Side-chain edits in a minibinder against RecX

The target is the regulatory protein RecX from Cytophagales.

Target sequence: MNKEALKKAANFCAYQERTHHEVKEKLMEVGVYGDDSEEIVVWLIENNYLNEERFAKVFAGSKFRQKHWGRLKIRQELKLRKLSEYCIKAGMAEINDEDYMDTLLKIIDKKAHSLKGENPMMLKQKLVRYALSKGFENDLVWQTVNEILKS

Starting binder sequence: GKKKKKPTKKELEEREFELNEYKNKVDRKMERIKSKISKKKYDEVYSKVQAILKKMMKEALYDDEFELVVAGARKEVNIVWNSYGIDANDDD

Modelled complex:
Amino acid sequence: MNKEALKKAANFCAYQERTHHEVKEKLMEVGVYGDDSEEIVVWLIENNYLNEERFAKVFAGSKFRQKHWGRLKIRQELKLRKLSEYCIKAGMAEINDEDYMDTLLKIIDKKAHSLKGENPMMLKQKLVRYALSKGFENDLVWQTVNEILKS
Amino acid sequence: GKKKKKPTKKELEEREFELNEYKNKVDRKMERIKSKISKKKYDEVYSKVQAILKKMMKEALYDDEFELVVAGARKEVNIVWNSYGIDANDDD
């Protein structure tokens, strides 16, 4: 096992959560690939440096809190990062339903304030489009927009 | 008895500097989050993080695999932060 590459990969994982793919790319940058790369990845997993279920949980929680991404957007991004359905489900479970609905309400309400003066039809359309682009589910978005515009 | 490579005095000074720099980074982040979470959550996170740092300071200085011991401590601190919903990444 290449000990210099192992130390570099361990530090790479220690800085933040990584996927298996990211670690393999890092190892290729330092000339390690194939079975030698897989051996290092296994070691990192066994020593808790690397865990894709933990990656998915941290990613989903972080993107929800920091970027206000809805579940559809988060799921799409986790799929692009080659995570298994098992890991994706574990990640999505980090987002509690009450926080989810509170965040959706908050971002739509804030957006509505920034669009004051808009034609009522255009306001509704823009709020729905905005929340859908953040990755929130269609039925929840329409329900929340309609509730906000009632008052 | 047994011969293991012992760090030189200069190496120990460099290791102590690195450990203290990391500890200072962690302490600064803990101070930033203090007003952003409840006192109860803060006290729990602080206790866990300080235990990890104390173990690192005790074990890393003379260890043959100094770099891995420090990397392990960083990983453990980040896991604690993430478990309390504190984003461990550079964004805060």
């Amino acid at each position: 096992m290449n000990k210099e590459a192992l130390k570099k990969a361990a530090n790479f994982c220690a800085y933040q959560e990584r996927t298996h793919h990211e670690v393999k790319e890092k190892l290729m940058e330092v000339g390690v690939y194939g079975d030698d790369s897989e051996e290092i990845v296994v070691w990192l997993i066994e020593n808790n440096y690397l865990n894709e279920e933990r990656f998915a949980k941290v990613f989903a929680g972080s993107k929800f809190r920091q970027k206000h991404w809805g579940r559809l957007k988060i799921r799409q991004e986790l799929k692009l990062r080659k995570l298994s359905e098992y890991c994706i489900k574990a990640g999505m479970a980090e987002i509690n339903d009450e926080d989810y609905m509170d965040t959706l309400l908050k971002i739509i309400d804030k957006k509505a304030h920034s669009l004051k003066g808009e034609n009522p039809m255009m306001l509704k359309q823009k709020l729905v489009r905005y929340a859908l682009s953040k990755g929130f589910e269609n039925d929840l978005v329409w329900q929340t927009v309609n509730e906000i515009l009632k008052s | 008895g047994k011969k293991k490579k012992k760090p030189t005095k200069k190496e120990l000074e460099e290791r102590e500097f690195e450990l203290n720099e990391y500890k200072n980074k962690v302490d600064r982040k803990m101070e930033r989050i203090k007003s952003k979470i409840s006192k109860k959550k803060y006290d729990e996170v602080y206790s866990k993080v300080q235990a990890i740092l104390k173990k690192m300071m005790k074990e890393a200085l003379y260890d043959d695999e100094f770099e891995l011991v420090v990397a392990g401590a960083r990983k453990e601190v980040n896991i604690v932060w993430n478990s309390y919903g504190i984003d461990a990444n550079d964004d805060d």

None of these binders has been made or assayed, and all structures and effects on binding are computed predictions.

The first design makes the edit I79S in helix 3 of the binder, where Ile79 rests against target Arg54. It ranks far lower than the starting sequence, which remains the baseline. The model finds no reliable bound arrangement for it. Serine is probably too small and polar to replace the contact that isoleucine can make with the aliphatic stem of an arginine.

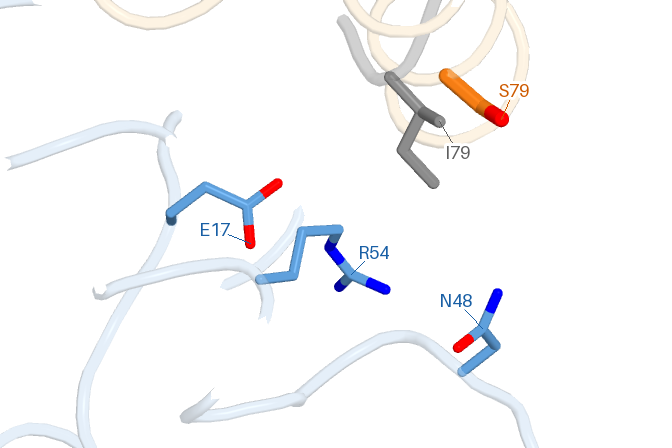
I79S with target Glu17, Asn48 and Arg54; close-ups show the old side chain in gray, the new one in orange and target residues in blue. Throughout, dashed lines are the polar contacts of just the one model drawn; the text follows the consensus of the predictions, so the two can differ.

G85Y+N89H alters the binder loop after helix 3, where Gly85 makes a backbone hydrogen bond to target Arg65 and Asn89 grazes target Gln16. The design ranks about level with the baseline and is not kept. Tyr85 lies against Arg65, while His89 contacts target Tyr15 and hydrogen bonds to its backbone. Losses elsewhere may offset these contacts: binder Lys75 gives up a hydrogen bond to the backbone of target Tyr49, and binder Asp87 its salt bridge with Arg65.

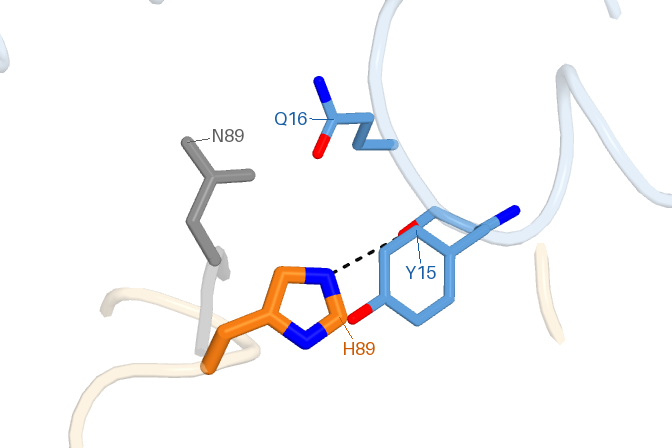
The N89H edit of G85Y+N89H, with target Tyr15 and Gln16.

N89H alone replaces the same loop asparagine at the edge of target Gln16. Predicted affinity is essentially unchanged, and the baseline stands. His89 again bonds to the backbone of target Tyr15 and lies against both Tyr15 and Gln16, but in this setting the added contacts bring no evident advantage.

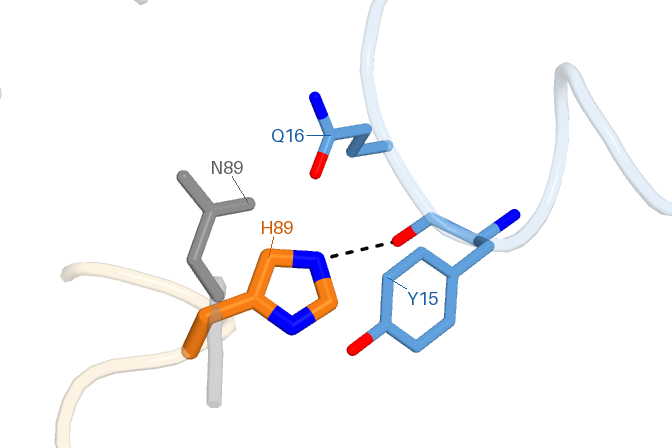
N89H beside target Tyr15 and Gln16.

In helix 3, A71S+R74N replaces an alanine that contacts target Asn11 and an arginine that only brushes target Ala14. The ranking hardly moves, and neither edit is retained. The binder adopts a different pose, in which neither Ser71 nor Asn74 keeps a lasting contact with the target. With two edits and a shifted pose, the result says little about either position separately.

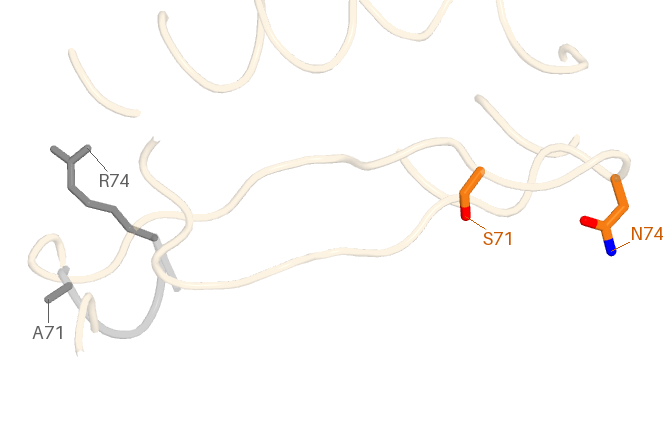
A71S+R74N, with the old binder superimposed on the new pose.

E65D shortens the binder's Glu65, which sits in the loop before helix 3 and forms a salt bridge with target Lys7. This design ties roughly with the baseline and is set aside. Asp65 scarcely reaches Lys7, and binder Asn78 loses its hydrogen bond to the backbone of target Tyr15. Keeping a negative charge nearby may matter more than forming that particular salt bridge.

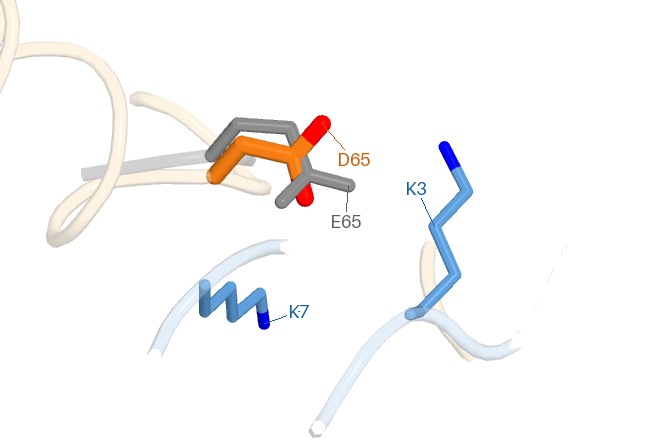
E65D with target Lys3 and Lys7.

R74L puts leucine in place of the helix 3 arginine that lightly touches target Ala14. The edit is expected to reduce affinity and is dropped. The binder can no longer be placed on the target with confidence. So marginal a contact does not explain the result, though the tolerance of asparagine in the earlier pair suggests that this position prefers a polar side chain.

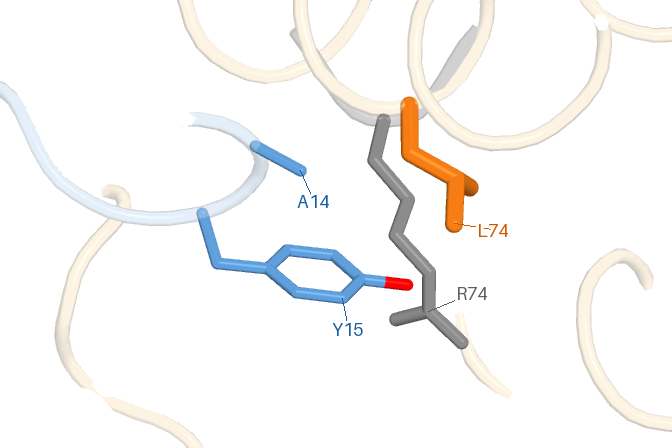
R74L near target Ala14 and Tyr15.

G85Q adds a side chain to the loop glycine whose backbone hydrogen bonds to target Arg65. The design ranks higher and becomes the baseline. Gln85 makes only a glancing contact with Arg65, and the backbone bond is gone, so the contacts do not account for the gain. One possibility is that replacing a flexible glycine steadies the loop.

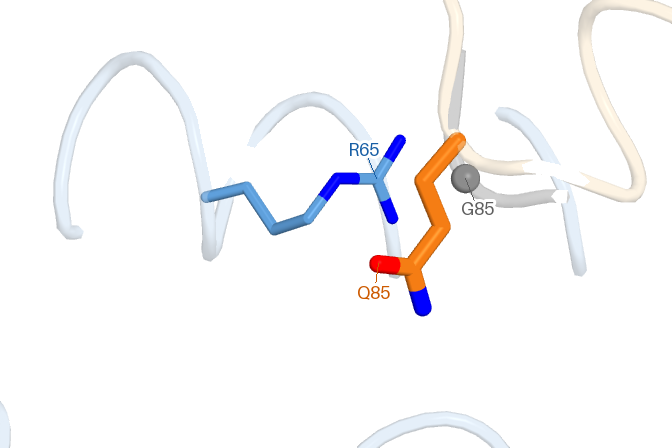
G85Q beside target Arg65.

In the same loop, D87H replaces an aspartate that now only skims target Gln66. Predicted affinity falls sharply, so Asp87 stays. No dependable pose emerges for the histidine variant. Aspartate may help shape the loop or supply a useful negative charge near target Arg65, but its slight direct contact leaves the cause uncertain.

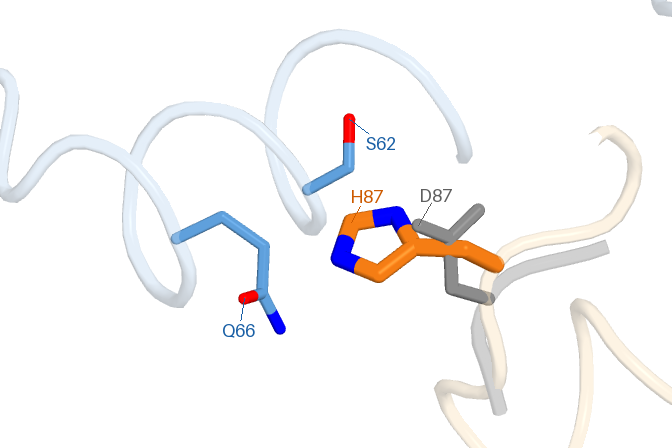
D87H with target Ser62 and Gln66.

N89H is next made on the baseline containing Gln85, where binder Asn89 has no persistent target contact. The edit is expected to enhance affinity and is carried forward. His89 lies against target Tyr15, hydrogen bonds to its backbone and also makes a backbone hydrogen bond to target Gln66. The same edit is neutral alongside Gly85, which suggests that Gln85 positions the loop so that histidine can engage both target residues.

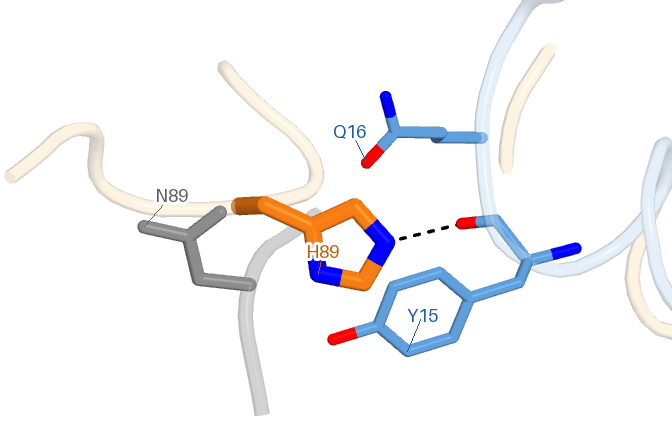
N89H in the Gln85 binder, with target Tyr15 and Gln16.

E65R reverses the charge of a loop glutamate that at this stage forms salt bridges with target Lys3 and Lys7. The design ranks far below the baseline and is discarded. Arg65 finds no stable partner, binder Ala71 loses contact with target Ala10, and binder Lys75 loses its bond to the backbone of target Tyr49. Since aspartate is tolerated with little direct contact, repulsion from the lysines is a likelier cause than the missing salt bridges alone.

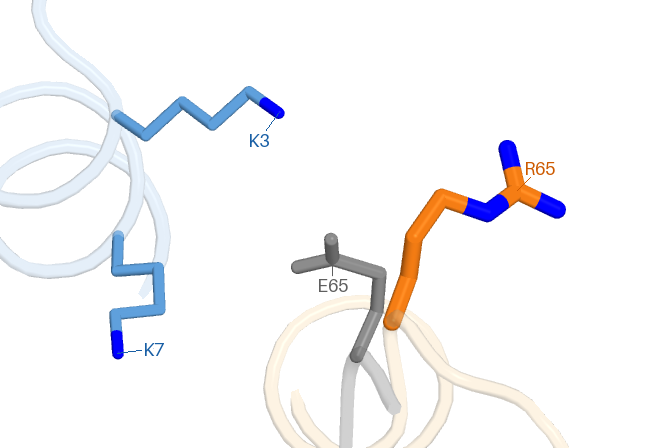
E65R with target Lys3 and Lys7.

L68Q changes a helix 3 leucine that leans on target Lys7 and makes a backbone hydrogen bond to target Tyr49. A large reduction in affinity is expected, and the leucine is retained. The variant's placement on the target is uncertain. A polar amide probably substitutes poorly for leucine against the hydrocarbon portion of the lysine.

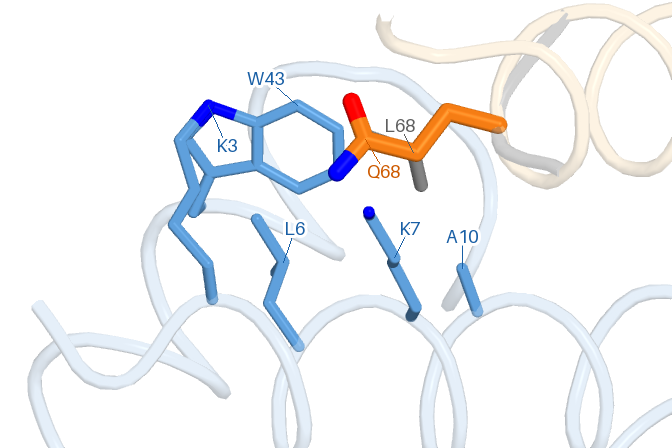
L68Q, superimposed on the earlier pose, with target Lys3, Leu6, Lys7, Ala10 and Trp43.

Also in helix 3, E67D+A71I replaces a glutamate lying against target Lys7 and an alanine touching target Ala10 and Asn11. The pair ranks higher, and both edits enter the baseline. Asp67 keeps the Lys7 contact and adds a salt bridge, while Ile71 presents a larger nonpolar side chain to Ala10 and Asn11. Binder Arg74 gains a hydrogen bond to Asn11. Meanwhile, binder Lys75 loses its bond to the backbone of target Tyr49, and binder Asp87 loses its contact with target Ser62 and its salt bridge with target Arg65. Better charge pairing and fuller packing plausibly outweigh these losses, although the contributions of the two edits cannot be separated.

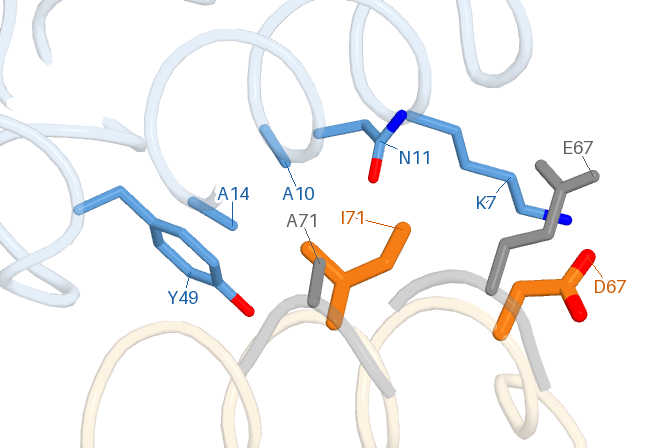
E67D+A71I with target Lys7, Ala10, Asn11, Ala14 and Tyr49.

Q85Y exchanges the loop glutamine, now resting against target Arg65, for an aromatic residue. It ranks lower, leaving Gln85 in place. Tyr85 contacts target Gly61 and Arg65 and hydrogen bonds to target Glu94, so a shortage of contacts is not the explanation. Accommodating the rigid ring may cost the loop whatever advantage glutamine provides, which would also fit the lack of benefit when tyrosine replaces glycine.

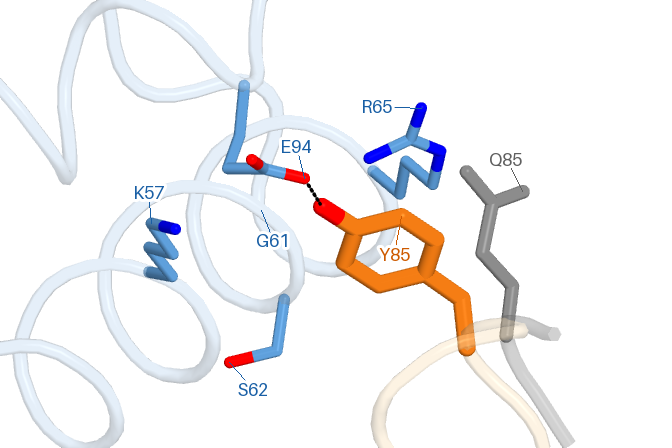
Q85Y with target Lys57, Gly61, Ser62, Arg65 and Glu94.

D27E lengthens an acidic side chain in binder helix 1 that has no sustained contact with the target. The edit is expected to reduce affinity and is not adopted. Glu27 makes no regular contact either, so any effect is presumably indirect, perhaps through the binder's own fold.

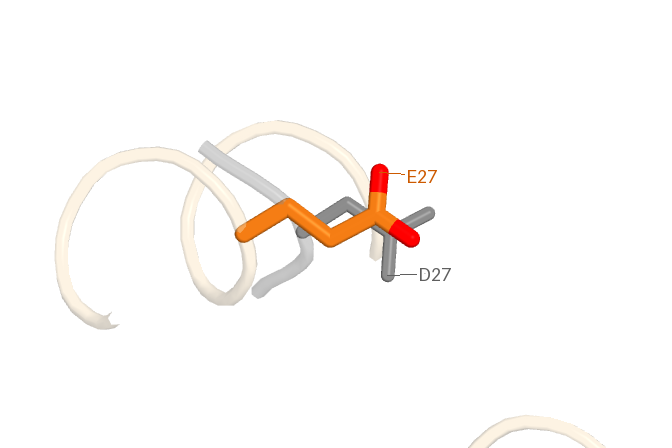
The D27E edit in the binder.

K54D reverses a charge in binder helix 2, at a lysine that likewise lacks a steady target partner. The design ranks lower, and the baseline is unchanged. Asp54 does not engage the target, but binder Leu68 loses its backbone hydrogen bond to target Tyr49. Aspartate is generally unfavorable within helices and may disturb the support for helix 3.

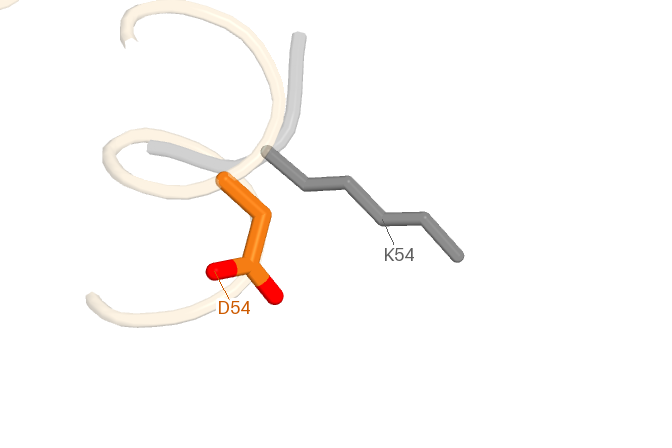
The K54D edit in the binder.

The best design overall is E67D+A71I+G85Q+N89H. It ranks far higher than the starting binder, and its interface is predicted with confidence.

Final binder sequence: GKKKKKPTKKELEEREFELNEYKNKVDRKMERIKSKISKKKYDEVYSKVQAILKKMMKEALYDDEFDLVVIGARKEVNIVWNSYQIDAHDDD

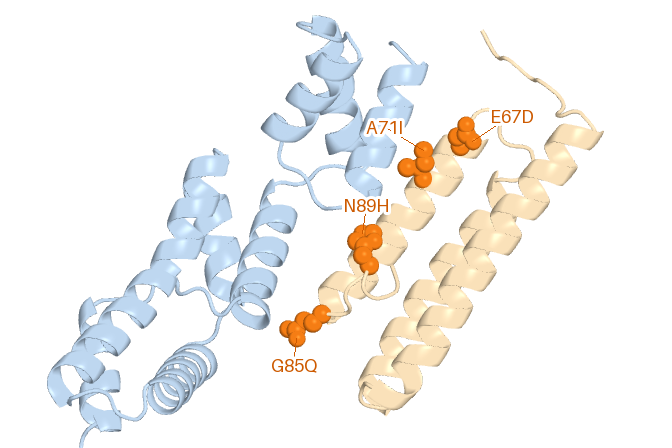
The final complex, with the target in pale blue, the binder in pale orange and side chains that differ from the start as orange spheres.

Against this target, the predictions favor an interface carried by binder helix 3 and its flanking loops. At one end, acidic side chains at binder positions 65 and 67 pair with target Lys3 and Lys7. Along the helix, nonpolar side chains suit position 68 against target Lys7, position 71 against target Ala10 and Asn11, and position 79 against target Arg54, although the choices at 67 and 71 are supported only as a pair. Binder Gly72, Arg74 and Asn78 supply hydrogen bonds to target Tyr49, Asn11 and the Ala14 backbone, respectively. Binder Lys75 rests on target Ala14 and Tyr49, and binder Asn82 on target Val58. In the following loop, the favored combination is glutamine at 85, beside target Arg65, with histidine at 89, against target Tyr15.

The predictions disfavor a positive charge at binder position 65, polar replacements for Leu68 or Ile79, leucine at 74 and tyrosine in place of Gln85. They also favor keeping binder Asp27, Lys54 and Asp87, even though these residues make little or no direct contact with the target.